Engineer: A phenylalanine in a loop near the chain's end stands out at this site on ribosome maturation factor RimP, from a Bacteroidia bacterium. We start with a 90-residue minibinder.

Target: MLTESEVKALVETWLAGYTADADFFVERVEVAGDAVRVYIDRDAGIGLEECATVSRGLSAMLESEGVDAELEVSSPGLSEPIEHPRIFRKRLGSGVELLLTNRQKVRGVLQGYDGQQVEVLVMVKERPEGKKRSRLVERLEAYPLEEIRSVRVSFDK

Starting binder: MTRRERLYQLIQEYLNYLLTQGFNIKRRIKRGKRKGRISKRRERRLKRRLRRLQRKVNRDIRIAYKRGIIDEEIYRELIRKIRKVFRIVD

A model of the two together, with the target as the first chain:
Amino acid sequence: MLTESEVKALVETWLAGYTADADFFVERVEVAGDAVRVYIDRDAGIGLEECATVSRGLSAMLESEGVDAELEVSSPGLSEPIEHPRIFRKRLGSGVELLLTNRQKVRGVLQGYDGQQVEVLVMVKERPEGKKRSRLVERLEAYPLEEIRSVRVSFDK
Amino acid sequence: MTRRERLYQLIQEYLNYLLTQGFNIKRRIKRGKRKGRISKRRERRLKRRLRRLQRKVNRDIRIAYKRGIIDEEIYRELIRKIRKVFRIVD
Repeated sequence: MLTESEVKALVETWLAGYTADADFFVERVEVAGDAVRVYIDRDAGIGLEECATVSRGLSAMLESEGVDAELEVSSPGLSEPIEHPRIFRKRLGSGVELLLTNRQKVRGVLQGYDGQQVEVLVMVKERPEGKKRSRLVERLEAYPLEEIRSVRVSFDK
Repeated sequence: MTRRERLYQLIQEYLNYLLTQGFNIKRRIKRGKRKGRISKRRERRLKRRLRRLQRKVNRDIRIAYKRGIIDEEIYRELIRKIRKVFRIVD
């Protein structure tokens, strides 16, 4: 009987061979009990047909190894935190929401990602000196990854 | 890529994700029935999740259409895909 780690290794090995020349990549593989979840993505997006094809191939391989798994293949959900560098790159210019470790939320347009910090173009209120009324101005802000709990796509800009 | 084009891609990815979730739920039901390992209670719960997801996909497609994010041709194509994915869970 294979352990969760052994099942994950089988799945990852099969996927590495399958995607060697494919234009999509594996975002992550999760194994918990008999549940096997595979997340794939492409810069232009992933559809049902790709997920179904990968599901059939993985299911056949797992059955040949005697693994009785509940397998699911999908793209990462848009409501899920962005973690993979290629997905950060794909989302450049899109609206995002950062949840910071101090629990503040920051919304803006994703402008950069370098593996150490996230750059976001935000609208902030600034009160000009001597004035009572604030104005909205654009500001490029950088947040180190250690200050960020999650980054998510935001349709609200 | 323009802001509108980015939004369009995001909406298509979102809708394809929901369709794929429907496919995965149907696959789970079929596997459970084939292996004789699904109770009637679990089957009903999965079918309720599938119907809830179908309503969500239909609602979100209508909103995208009404907001002009997708045109009528794409709307009709998506409705056809929804019927195919969510048809028949018996």

Analyst: That is the target's Phe155. The binder's first helix runs from there, past Cys51, to an acidic patch around Asp68 and Glu70. All structures here are predicted, and every change in binding is a computed judgment of those structures, not a measurement.

Engineer: The first trial changes the binder's Asn16 to Thr, Phe23 to Thr, Arg28 to Leu and Arg31 to Gln. How does it fare?

Analyst: It comes out far behind the start in the prediction. Thr16 extends its contact from target Gly47 to Ile46 and Leu48, but Thr23 loses the ring's hold on Leu48 and Ala52. The arginines' salt bridges to the acidic patch disappear, and the binder shifts.

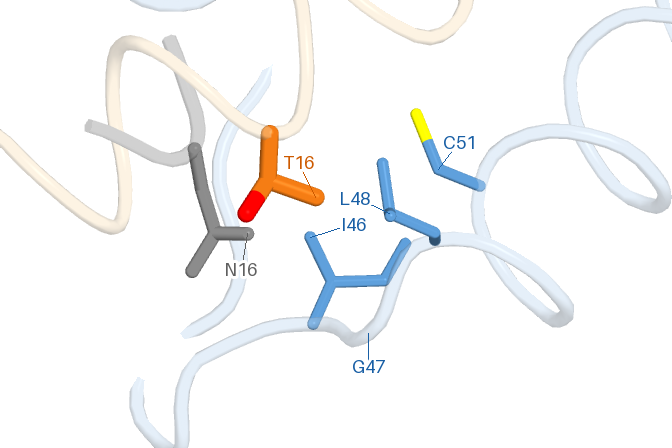
Asn16 to Thr near target Ile46, Gly47 and Leu48, with the old side chain gray, the new orange and target residues blue. Dashes in these pictures mark polar contacts in a single prediction; only those that persist from model to model count as bonds in the text.

Engineer: What about Leu10 to Ser, Glu13 to Trp and Phe23 to Met?

Analyst: That is a much poorer predicted binder, with no reliable placement. Leu10 normally nestles among target Leu78, Arg91, Val153 and Phe155, while Glu13 pairs with Lys90 and Arg91. Losing both nonpolar bulk and charge pairing, along with the Phe23 ring, could explain it.

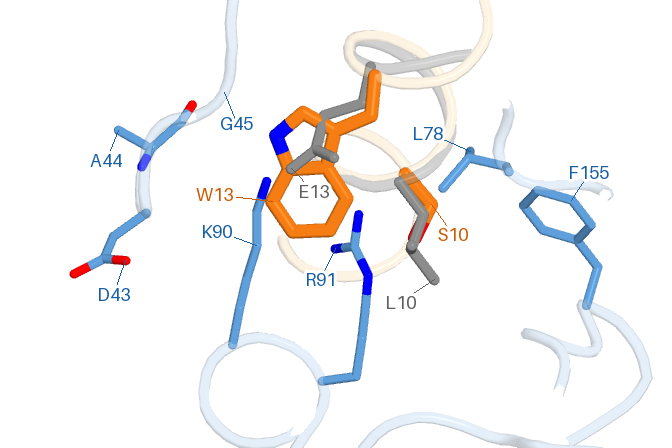
Leu10 to Ser and Glu13 to Trp, overlaid on the earlier pose near target Leu78, Lys90, Arg91 and Phe155.

Engineer: And Leu7 to Met, Leu10 to Arg, Ile11 to Val and Asn24 to Arg?

Analyst: Far inferior by the score, and its position is uncertain. All three original nonpolar residues reach target Phe155, Leu7 only faintly, and Asn24 hydrogen-bonds to the backbone of Val73. Arg10 would bring positive charge beside target Arg91, a plausible liability.

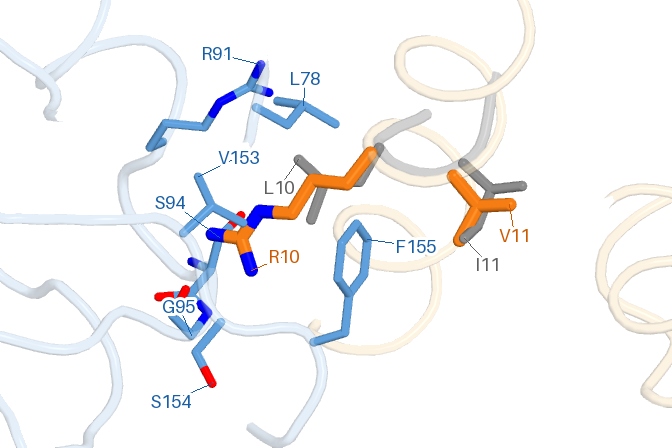
Leu10 to Arg and Ile11 to Val, overlaid on the earlier pose near target Arg91, Val153 and Phe155.

Engineer: Suppose we take Arg3 to Asn, Tyr14 to Thr, Thr20 to Lys and Arg34 to Lys.

Analyst: The prediction puts it far behind, without a dependable binding arrangement. Of these, only Thr20 has substantial contact, against target Cys51 and Ser74. A long, charged lysine probably fits poorly there.

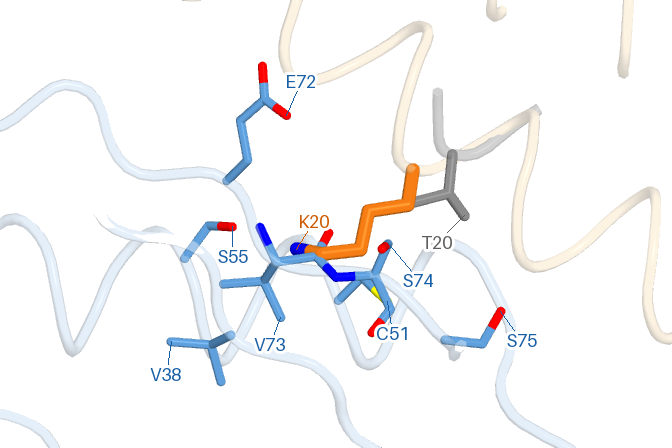
Thr20 to Lys, overlaid on the earlier pose near target Cys51, Val73 and Ser74.

Engineer: How about Arg6 to Trp, Arg28 to Glu, Arg37 to Val and Val85 to Ile?

Analyst: A much poorer predicted binder results. Trp6 trades a hydrogen bond to the target's Leu92 backbone for one to Ser94, and Ile85 meets Leu48 more fully. However, Val37 gives up the salt bridge to Asp68, and Glu28 likely repels Glu70, which the arginine attracted.

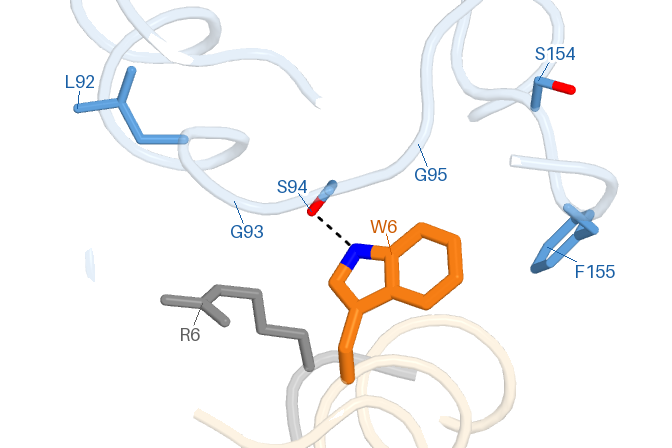
Arg6 to Trp beside target Leu92, Gly93, Ser94 and Gly95.

Engineer: What happens with Leu7 to Ala, Phe23 to Met and Arg31 to Ala?

Analyst: By the score it is far inferior. None of the new side chains keeps steady contact, and the binder moves. Ala31 cannot pair with target Asp68 as arginine does, and flexible Met23 does not reproduce the ring's fit against Leu48 and Ala52.

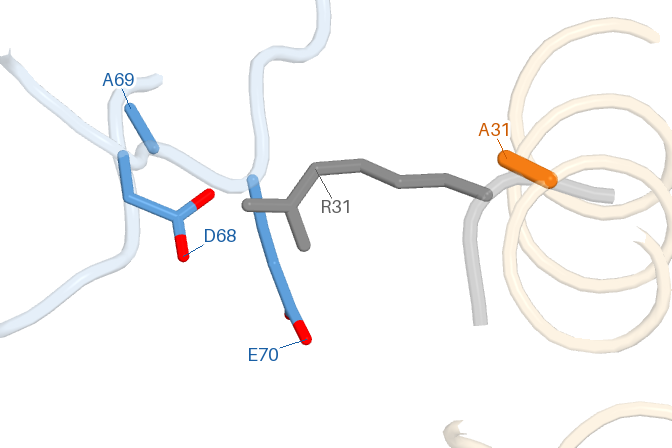
Arg31 to Ala near target Asp68, Ala69 and Glu70.

Engineer: And Thr20 to Lys, Phe23 to Met and Arg42 to Ser?

Analyst: It falls far behind in the prediction. The binder sits differently, with positions 20 and 23 no longer engaging the target helix that carries Leu48 and Cys51. Position 42 has no lasting contact either way, so suspicion falls on the other two substitutions.

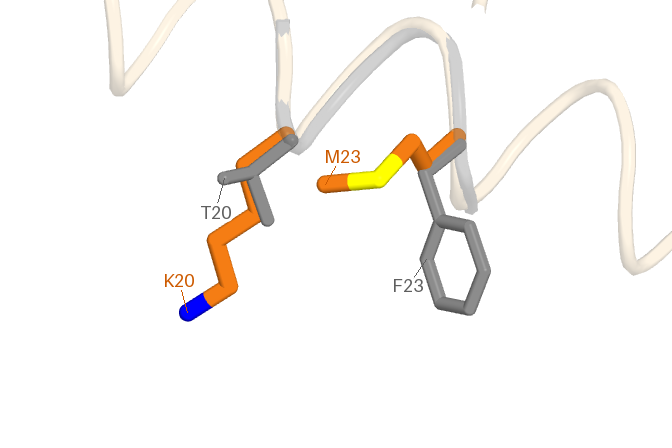
Thr20 to Lys and Phe23 to Met, with the old binder overlaid on the new pose and no target residue near enough to draw.

Engineer: What do Glu13 to Leu, Arg27 to Asn and Val85 to Ile do?

Analyst: They give a far poorer predicted binder. Leu13 reaches target Leu78 and removes a negative charge near Asp41, but forfeits the salt bridges to Lys90 and Arg91. Asn27 drops the hydrogen bonds to Ser59 and the Leu71 backbone. Added nonpolar contact, including Ile85 against Leu48, apparently does not compensate.

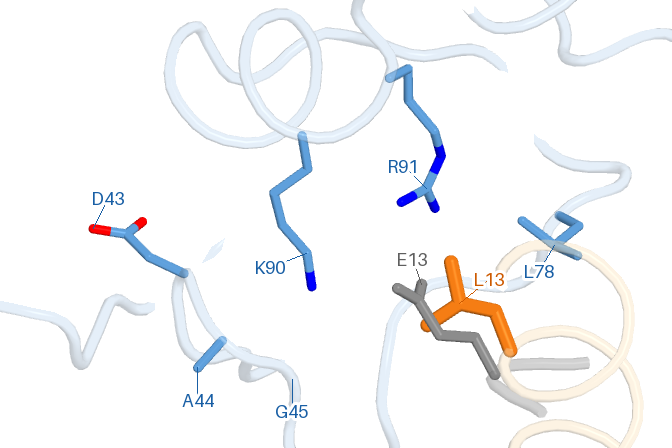
Glu13 to Leu near target Gly45, Leu78, Lys90 and Arg91.

Engineer: How about Tyr17 to His, Leu19 to Ile and Arg28 to Ile?

Analyst: This comes out ahead in the prediction and becomes the current lead. Tyr17 rests against target Pro76 and Gly77, whereas His17 keeps Gly77 and hydrogen-bonds to both the side chain and backbone of Ser75. Ile19 newly grazes Leu48. Ile28 lies against Glu70 and Glu72 without the old salt bridges, and avoids a like charge near target Arg37. The new hydrogen bonds may help, but no substitution is isolated.

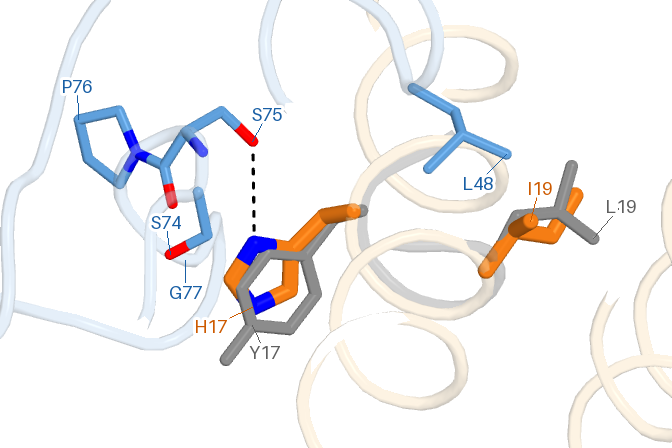
Tyr17 to His and Leu19 to Ile near target Leu48, Ser75, Pro76 and Gly77.

Engineer: On that design, what about Leu10 to Met, Ile19 to Met and Arg37 to Lys?

Analyst: It is inferior to the current lead by the score. Met10 exchanges target Val153 for Phe155, Met19 still only brushes Leu48, and Lys37 keeps the Asp68 bridge. The binder's Ile11 and Lys81 lose nonpolar contacts, but these modest changes offer no clear explanation.

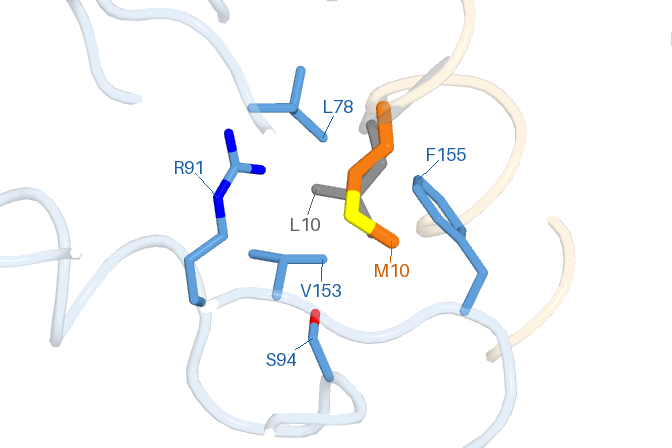
Leu10 to Met among target Leu78, Arg91, Val153 and Phe155.

Engineer: And Ile11 to Pro, Glu13 to Asn and Lys35 to Tyr?

Analyst: Predicted binding is much poorer, and no trustworthy placement emerges. Proline may disrupt the helix where Ile11 meets target Phe155. Neutral Asn13 and Tyr35 also cannot form the salt bridges to Lys90, Arg91 and Asp68.

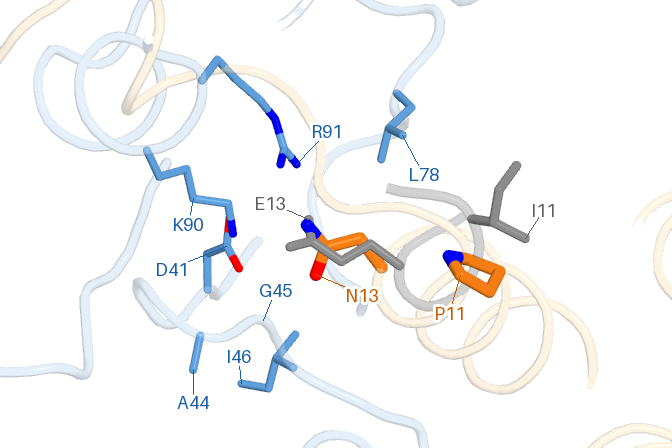
Ile11 to Pro and Glu13 to Asn, overlaid on the earlier pose near target Leu78, Lys90 and Arg91.

Engineer: Consider Arg3 to Gln, Leu10 to Asp, Tyr14 to Leu and Ile28 to Thr.

Analyst: That comes out behind the current lead in the prediction. Gln3 removes a like charge near target Lys157, Leu14 reaches Phe155, and Asp10 pairs with Arg91 and hydrogen-bonds to Ser94. Yet position 10 loses Leu78 and Val153, and smaller Thr28 only skims Glu70 and Glu72. The polar gains may not repay the lost packing.

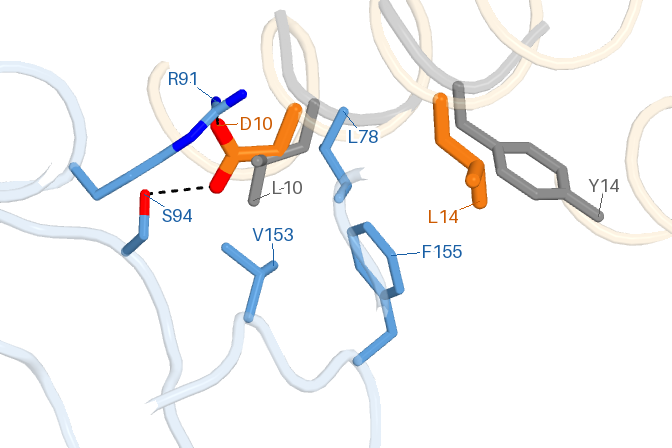
Leu10 to Asp and Tyr14 to Leu near target Leu78, Arg91, Ser94 and Phe155.

Engineer: What of Gln9 to Tyr, His17 to Asn, Arg31 to Trp and Lys35 to Leu?

Analyst: It is a poorer predicted binder than the current lead. Asn17 preserves the hydrogen bonding to target Ser75, though not the Gly77 contact. Tyr9 loses the bond to the Asp43 backbone, while Trp31 and Leu35 both abandon Asp68. Those polar losses are plausible causes.

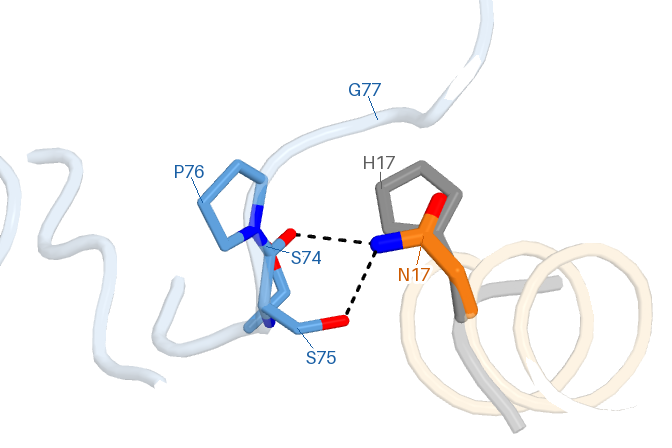
His17 to Asn beside target Ser74, Ser75, Pro76 and Gly77.

Engineer: And Thr20 to Ile, Arg27 to Asn, Ile79 to Met and Lys81 to Asp?

Analyst: This is superior by the score and becomes the current lead. Ile20 keeps target Cys51 and Ser74 and adds Ile46 and Gly47, while the binder's Phe23 gains Cys51 and Ser55. Asn27 loses a hydrogen bond to Ser55, Asp81 keeps Leu48 but loses a salt bridge to Glu49, and position 79 stays off the interface. Arg31 also releases Asp68. Fuller nonpolar packing around position 20 is the likeliest benefit, though the substitutions arrive together.

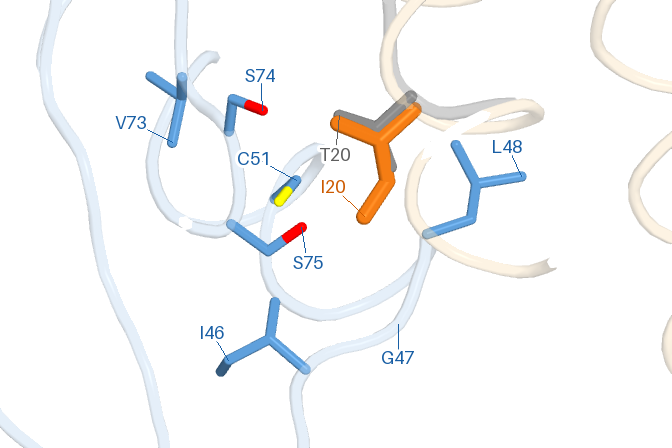
Thr20 to Ile among target Ile46, Gly47, Cys51 and Ser74.

Engineer: What about Leu10 to Ile, Asn16 to Phe, Phe23 to His and Arg37 to Thr?

Analyst: The prediction places it far behind the current lead. Phe16 settles against target Ile46 and Cys51, but Ile10 keeps only Phe155, so side-chain shape seems to matter there. The more polar His23 loses Leu48 and Cys51. Thr37 leaves Asp68, although the binder's Arg31 regains that bridge.

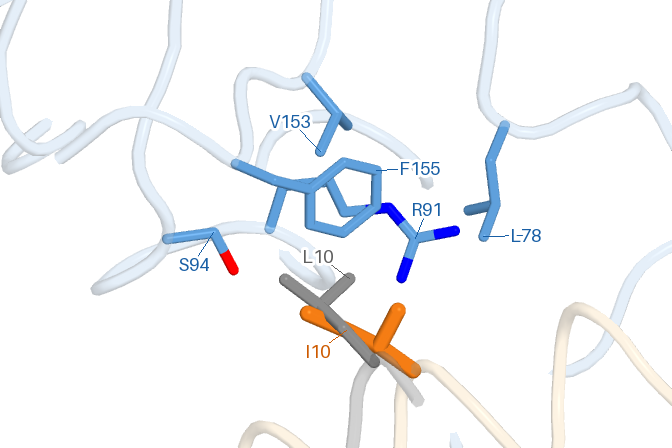
Leu10 to Ile near target Arg91, Val153 and Phe155.

Engineer: Which design is best overall?

Analyst: The one carrying Tyr17 to His, Leu19 to Ile, Thr20 to Ile, Arg27 to Asn, Arg28 to Ile, Ile79 to Met and Lys81 to Asp. It is a better predicted binder than the start, with a confidently modelled interface.

Final binder: MTRRERLYQLIQEYLNHLIIQGFNIKNIIKRGKRKGRISKRRERRLKRRLRRLQRKVNRDIRIAYKRGIIDEEIYRELMRDIRKVFRIVD

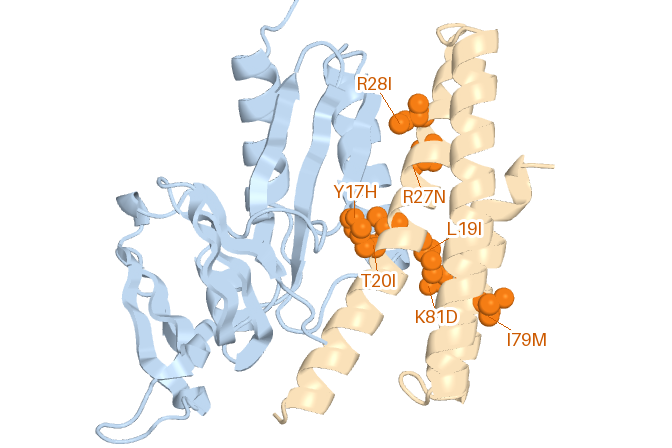
The whole final complex, with the target pale blue, the binder pale orange and the side chains that differ from the start as orange spheres.

Engineer: So what does this target want?

Analyst: The predictions favor nonpolar anchors along the binder's first helix: Leu10 against target Arg91, Val153 and Phe155, and Ile20 and Phe23 around Cys51, with Ile19 beside Leu48. Between the anchors, they favor acidic Glu13 facing target Lys90 and Arg91, and a hydrogen-bonding side chain such as His17 at Ser75. At the target's acidic patch, Ile28 can lie against Glu70 and Glu72 while basic Lys35 and Arg37 pair with Asp68.

Every trial replacing the binder's Leu10, Glu13 or Phe23 comes out behind in the prediction, though always with other substitutions present. With that same caveat, the predictions argue against lysine at 20, an acid at 28, proline within the helix, and stripping away the positive charges that face target Asp68.